This site, on a lipocalin-like domain-containing protein from Bacteroidota, mixes greasy rings with amides and backbone polar groups. A binder has to cover the rings while replacing the hydrogen bonds to water that the polar groups give up. Every structure and binding effect here is a model prediction, and experiments might show otherwise.

The target: MALLVLSLVACESDDPSENPVAIRDKYLGQWNVTENTGINHPQFYQVNIVAGDADDEIVIEGLYNEVNSKVVALVSGTQLSIPNQNSAGISYVGSGTANADYSQIALSFTANDGSGPDQIEAVLVP

The starting minibinder, 64 residues long: NEEDDDAEITEEDLAELRRKLPQAYAYFMEEYRKLGGKSLSPEIMKILRRQIRILRQKRRQEQQ

Folding the sequences together gives this model.
Amino acid sequence: MALLVLSLVACESDDPSENPVAIRDKYLGQWNVTENTGINHPQFYQVNIVAGDADDEIVIEGLYNEVNSKVVALVSGTQLSIPNQNSAGISYVGSGTANADYSQIALSFTANDGSGPDQIEAVLVP
Amino acid sequence: NEEDDDAEITEEDLAELRRKLPQAYAYFMEEYRKLGGKSLSPEIMKILRRQIRILRQKRRQEQQ
């Protein structure tokens, strides 16, 4: 009796579209990057996006065309936040916006490999 | 330099570029079209050679 009542009251998130993991997982996979600005533009490469440790985290592997780079981004729906962080000797900070069907990401970040800030506007497509 | 990385760009290189980096291939084809489908500017040719070098280097890593 009490377990049944608790189950009914504790039904908080049975909608997959509101599940943070389900939203975060829309970003996962391989993406083709075009950097449209920055000191090396145009630059073309692939990144792999994998799940981070938290439900709202992704890890962007290979950003800035650096094979060892692993950059954490925080997911809030179509919005991405790249907190100030260091990976593979490069500092990163920025943000991004996915389109409504998660088939394109516009990414805006600053990378600094020690030679000064490089401001990047990039487009990612699968 | 005699290494494969700096060798002349081949049709196989361009086919691999199209397969692996379709956005890069599209960029170079548009630049080629802008000059009448005959050439690339020296600046764009430098960008293409850099991209092919990177592609060749990554291919070697995958084959080990």

Each mutant is built on the best design so far, called the reference. Changes are always in the binder.

The first mutant combines L21→P, Q23→Y and A24→S. L21, in a loop, rests on target Y45 and Q46. In helix 3, Q23 touches target N32, V33 and F44 and hydrogen-bonds to the V33 and Y45 backbone, while A24 lies against F44. The predicted verdict is strongly detrimental. No reliable pose emerges, perhaps because three neighboring contacts are disturbed at once.

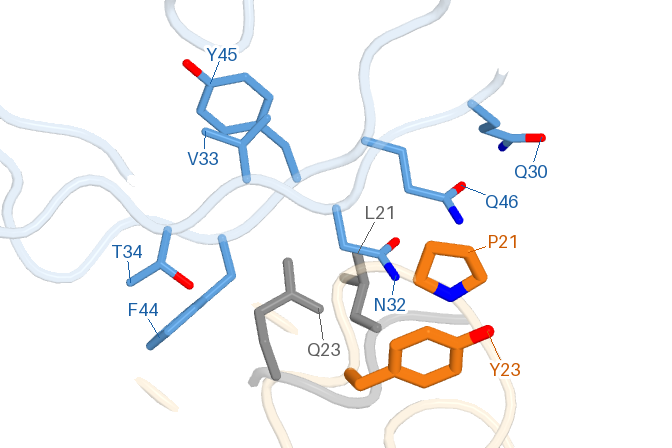
Q23→Y and L21→P laid onto the reference pose near target V33, F44 and Y45, with old side chains gray, new ones orange and target residues blue. Each close-up shows one of several predicted models, with close polar atoms joined by dashes; the discussion ignores those that don't recur across predictions.

E11→A, L21→I and Q23→E alter the same patch, plus a helix 2 residue with no steady contact. Compared with the reference, they produce far looser predicted binding and no dependable pose. Glutamate lacks glutamine's side-chain hydrogen-bond donor, which may matter beside the target backbone.

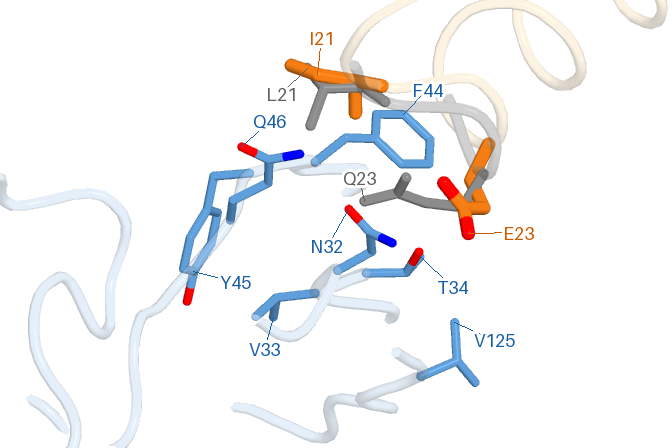
Q23→E and L21→I near target V33, F44, Y45 and Q46.

L21→S and Q23→L come with R50→Q in helix 4, where arginine hydrogen-bonds to the backbone of target N40 and P42. The computed call is a large loss. The binder cannot be placed with confidence, plausibly because both helices give up polar anchors.

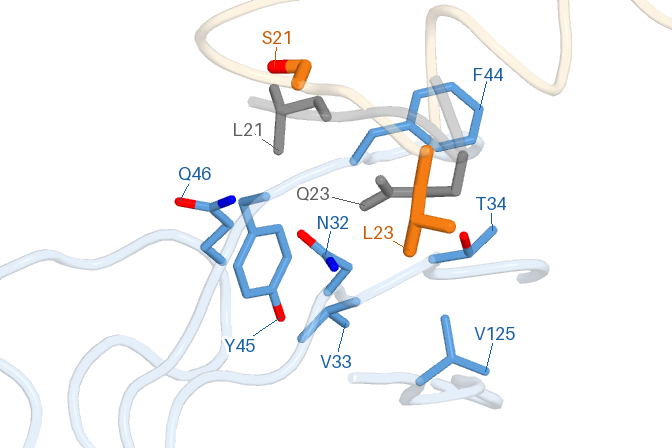
Q23→L and L21→S near target V33, F44, Y45 and Q46.

E43→K, K46→R and I47→S all lie in helix 4. Of the old residues, only I47 has a steady contact, against target P42. Carrying these changes, the modelled complex appears more stable, and it becomes the reference. The pose shifts: binder K43 hydrogen-bonds to target H41, R46 leans on target I39, and S47 hydrogen-bonds to target Q43 and the N40 and P42 backbone. Binder Q23 leaves target N32 and V33. A small hydroxyl probably suits this loop's exposed backbone, though serine's share is not isolated.

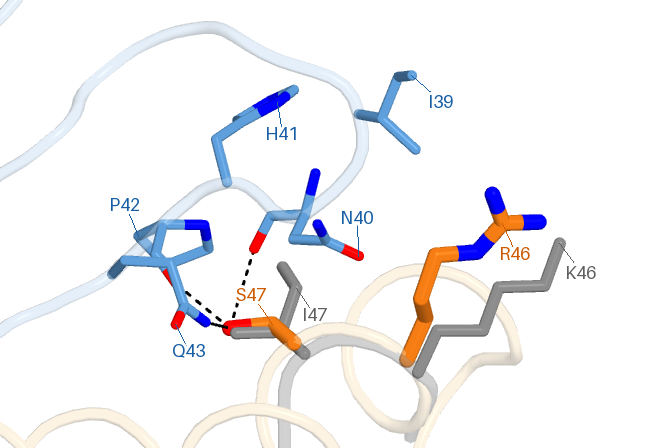
I47→S and K46→R by target I39 to Q43, with the old binder laid onto the new pose.

Next are F28→Y, L35→M and R50→F. F28 touches target F44, and L35 has no steady partner. R50 now lies on target N40 and Q43, hydrogen-bonds to Q43 and the Y64 backbone, and forms a salt bridge with E66. This mutant shows better predicted binding and takes over as the reference. Y28 keeps the F44 contact, M35 stays clear, and F50 covers N40 and Q43. A ring against these flat amides may outweigh arginine's lost polar bonds, although the other changes could contribute.

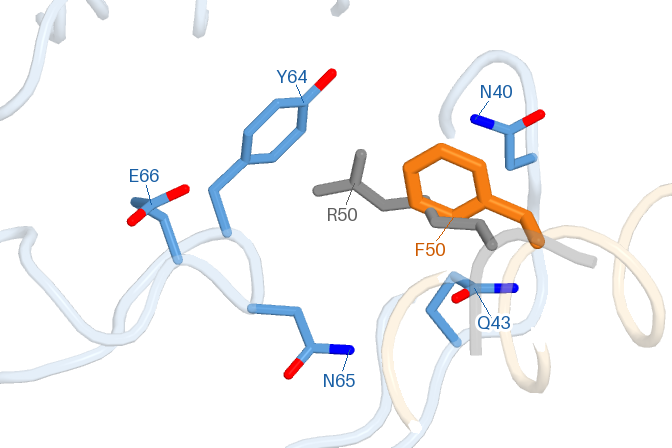
R50→F among target N40, Q43, Y64 and E66.

I54→Q and Q57→R change a residue resting on target N65 and one without a steady contact. In silico, affinity improves over the reference, and both changes are carried forward. Q54 still touches N65 and adds a hydrogen bond to its backbone, while R57 forms a salt bridge with target E66. Restoring a positive partner for that acid is a plausible source of the gain.

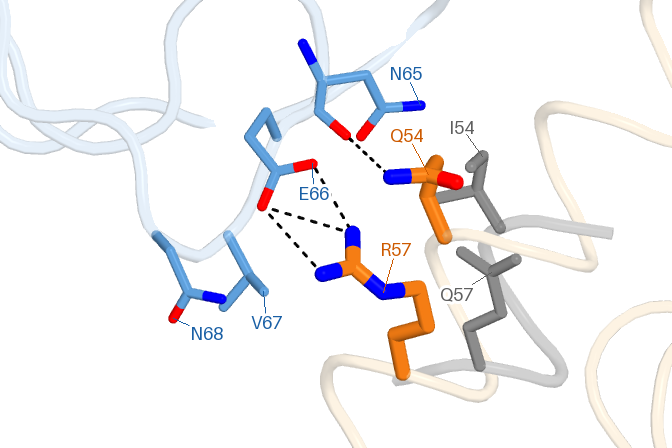
I54→Q and Q57→R beside target N65 and E66.

K20→Q, L21→F and A24→S follow. In this pose K20 has no steady contact, L21 only grazes target F44 and Y45, and A24 sits on F44. The modelled verdict is heavily detrimental. The new residues make much the same contacts, but binder Q23 and Y28 lose F44, and Q54 loses its backbone bond. Extra bulk or polarity may unsettle the packing around the target's ring.

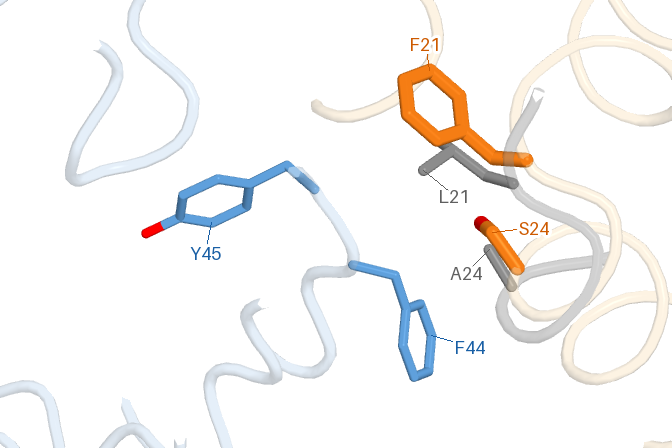
L21→F and A24→S beside target F44 and Y45.

Q23→R and Q51→N replace two glutamines touching target F44, with Q51 also hydrogen-bonding to its backbone. Against the reference, they produce looser predicted binding. R23 finds no steady partner, and the shorter N51 keeps the hydrogen bond but rests on target Q43 instead. Thinner coverage of F44 is the likely cost.

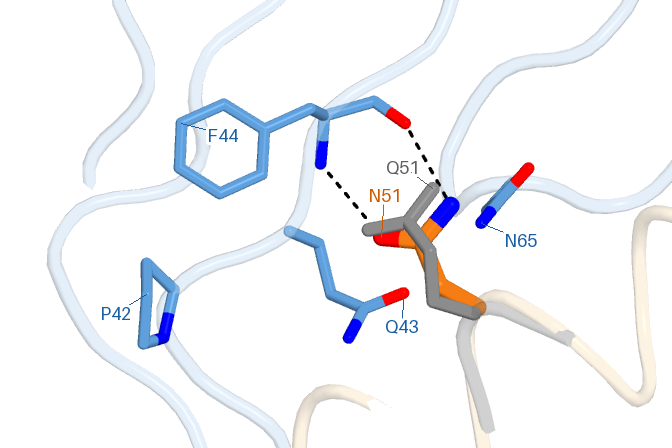
Q51→N near target Q43 and F44.

Q23→M, Y28→H and R57→M alter two contacts with target F44 and the salt bridge to E66. The predicted call is a loss. M23 only brushes F44, and neither H28 nor M57 holds a contact. Weaker ring packing and the missing charge pair could each be responsible.

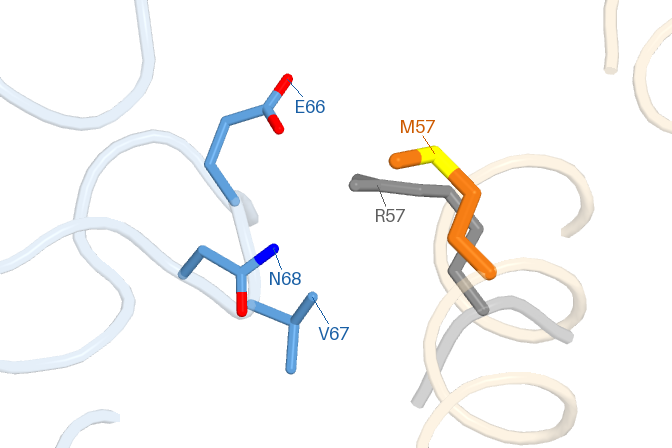
R57→M near target E66, V67 and N68.

L21→V and A24→T, beside target F44, are joined by Q61→N, where glutamine lies on target V67 and hydrogen-bonds to N68. Carrying them, the complex is predicted to be less stable than the reference. V21 is out of contact, and T24 stays on F44 while binder Q23 and Y28 lose it. N61 hardly reaches its partners. Threonine may crowd the ring, and asparagine looks too short.

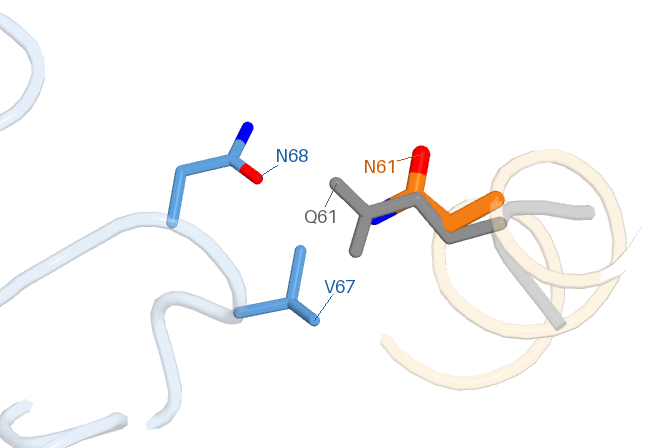
Q61→N beside target V67 and N68.

A24→N, R57→Q and K58→L replace residues that meet target F44, E66 and V67, respectively. The mutant shows far poorer predicted binding, with no trustworthy pose. A larger polar group at F44 and the removal of two positive charges near E66 are both suspects.

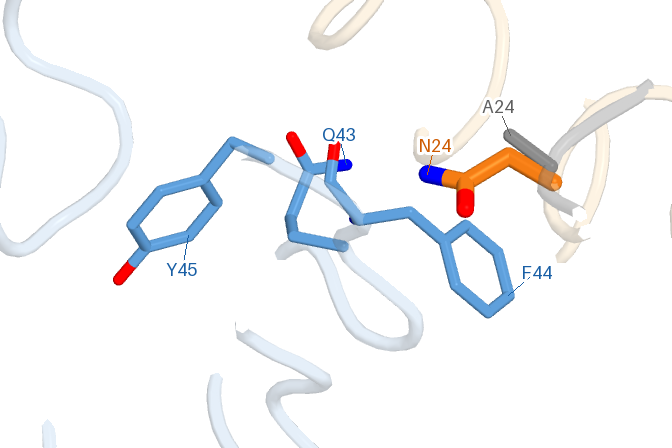
A24→N laid onto the reference pose near target Q43, F44 and Y45.

Q51→I, Q54→Y and R57→H change the residues bonded to the target's F44 backbone, N65 backbone and E66 side chain. Computed affinity falls far below that of the reference, and the pose is uncertain. Isoleucine has no side-chain hydrogen bond to offer, tyrosine may be too bulky, and histidine is short and mostly uncharged.

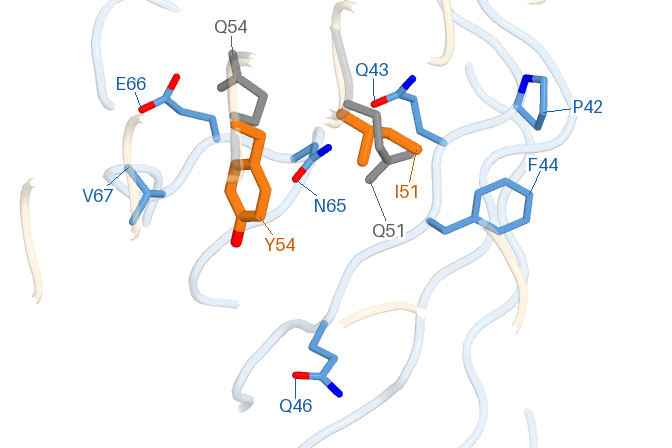
Q51→I and Q54→Y laid onto the reference pose near target F44, N65 and E66.

L21→V, Q23→E and Q54→G revisit the light contact with target F44 and Y45, the packing on F44, and the bond to N65. The predicted verdict is inconsequential, so the reference stands. V21 and E23 both touch F44, though binder Y28 loses it. G54 barely meets N65, and F50 picks up target Y64. The bond from Q54 thus seems dispensable or compensated, and E23 may be tolerable now that this position has left the target backbone.

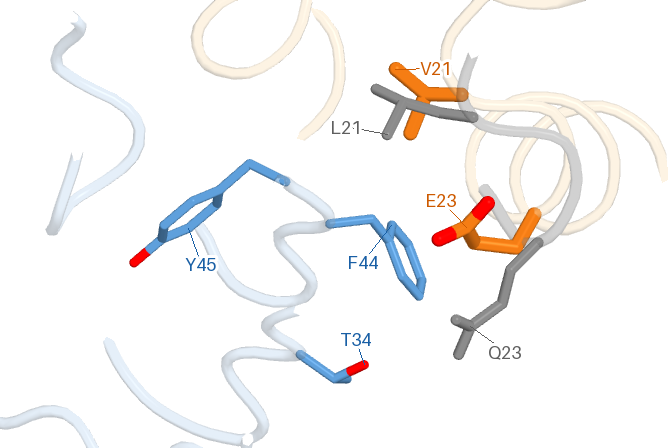
Q23→E and L21→V near target T34, F44 and Y45.

K20→H, F50→H and R57→P replace a residue without steady contact, the ring on target N40 and Q43, and the partner of E66. Relative to the reference, they produce much looser modelled binding. H20 stays clear and H50 keeps both contacts, but P57 makes none, and binder Q61 loses target V67. Proline removes the salt bridge and probably distorts helix 4.

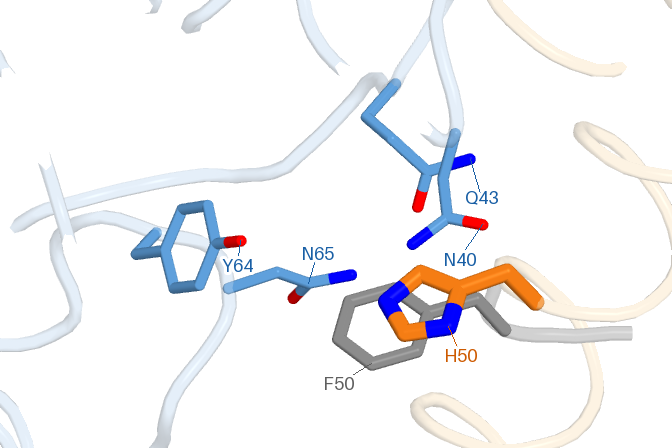
F50→H among target N40, Q43, Y64 and N65.

R46→V, Q51→T and Q54→L alter the contact with target I39 and the bonds to the F44 and N65 backbone. The computed call is a large loss, without a credible pose. Valine and threonine are shorter and less at home in a helix, and leucine may bury backbone it cannot bond to.

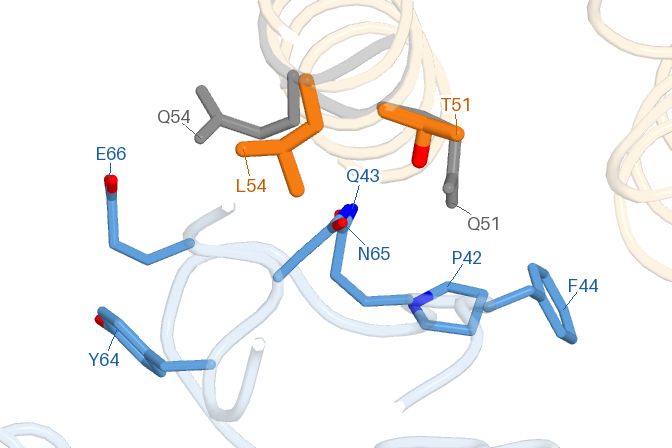
Q51→T and Q54→L laid onto the reference pose near target Q43, F44 and N65.

S47→D, Q54→Y and Q61→T change the residues bonded to the target's N40 to Q43 loop, N65 and N68. Carrying them, the predicted complex appears far less stable, and no pose is convincing. Aspartate may press a charge against backbone carbonyls, though Y54 also appeared in an earlier large loss.

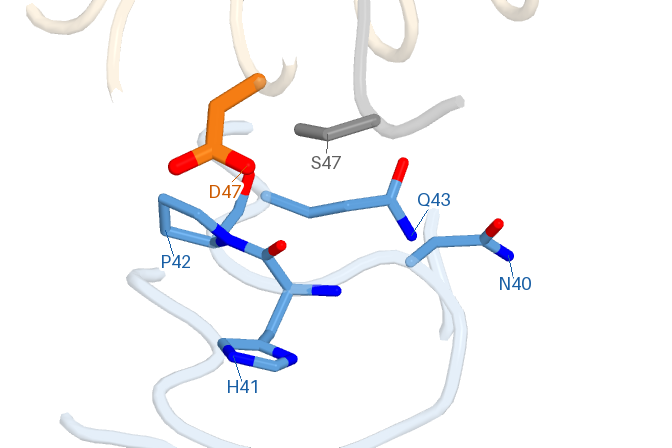
S47→D beside target N40, H41, P42 and Q43.

The best design overall carries F28→Y, L35→M, E43→K, K46→R, I47→S, R50→F, I54→Q and Q57→R. It is predicted to bind far better than the start, with a confidently modelled interface.

Its sequence: NEEDDDAEITEEDLAELRRKLPQAYAYYMEEYRKMGGKSLSPKIMRSLRFQIRQLRRKRRQEQQ

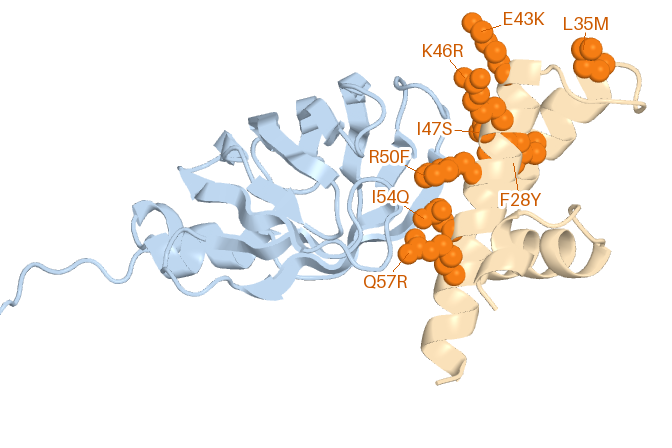
The final complex, with the target pale blue, the binder pale orange and side chains that differ from the start as orange spheres.

The predictions favor a binder that surrounds target F44 with helix 3 and runs helix 4 along the polar loops, though no change was tested alone. Around F44, they favor small A24, the rings of Y27 and Y28, and Q51, which both touches the residue and bonds to its backbone. Along the target's I39 to Q43 stretch, they favor long R46, the small hydroxyl of S47 and aromatic F50. Farther on, R57 supplies a positive charge for target E66, while K58 and Q61 reach target V67 and Q61 bonds to N68.

Binder positions 21, 23 and 54 allow some latitude in this pose, accepting valine, glutamate and glycine together. The predictions argue against larger or polar residues at 24, shorter or branched ones at 51, and losing the charge at 57. With thinner evidence, they also disfavor an acid at 47, tyrosine or leucine at 54, a shorter side chain at 61, and proline within helix 4.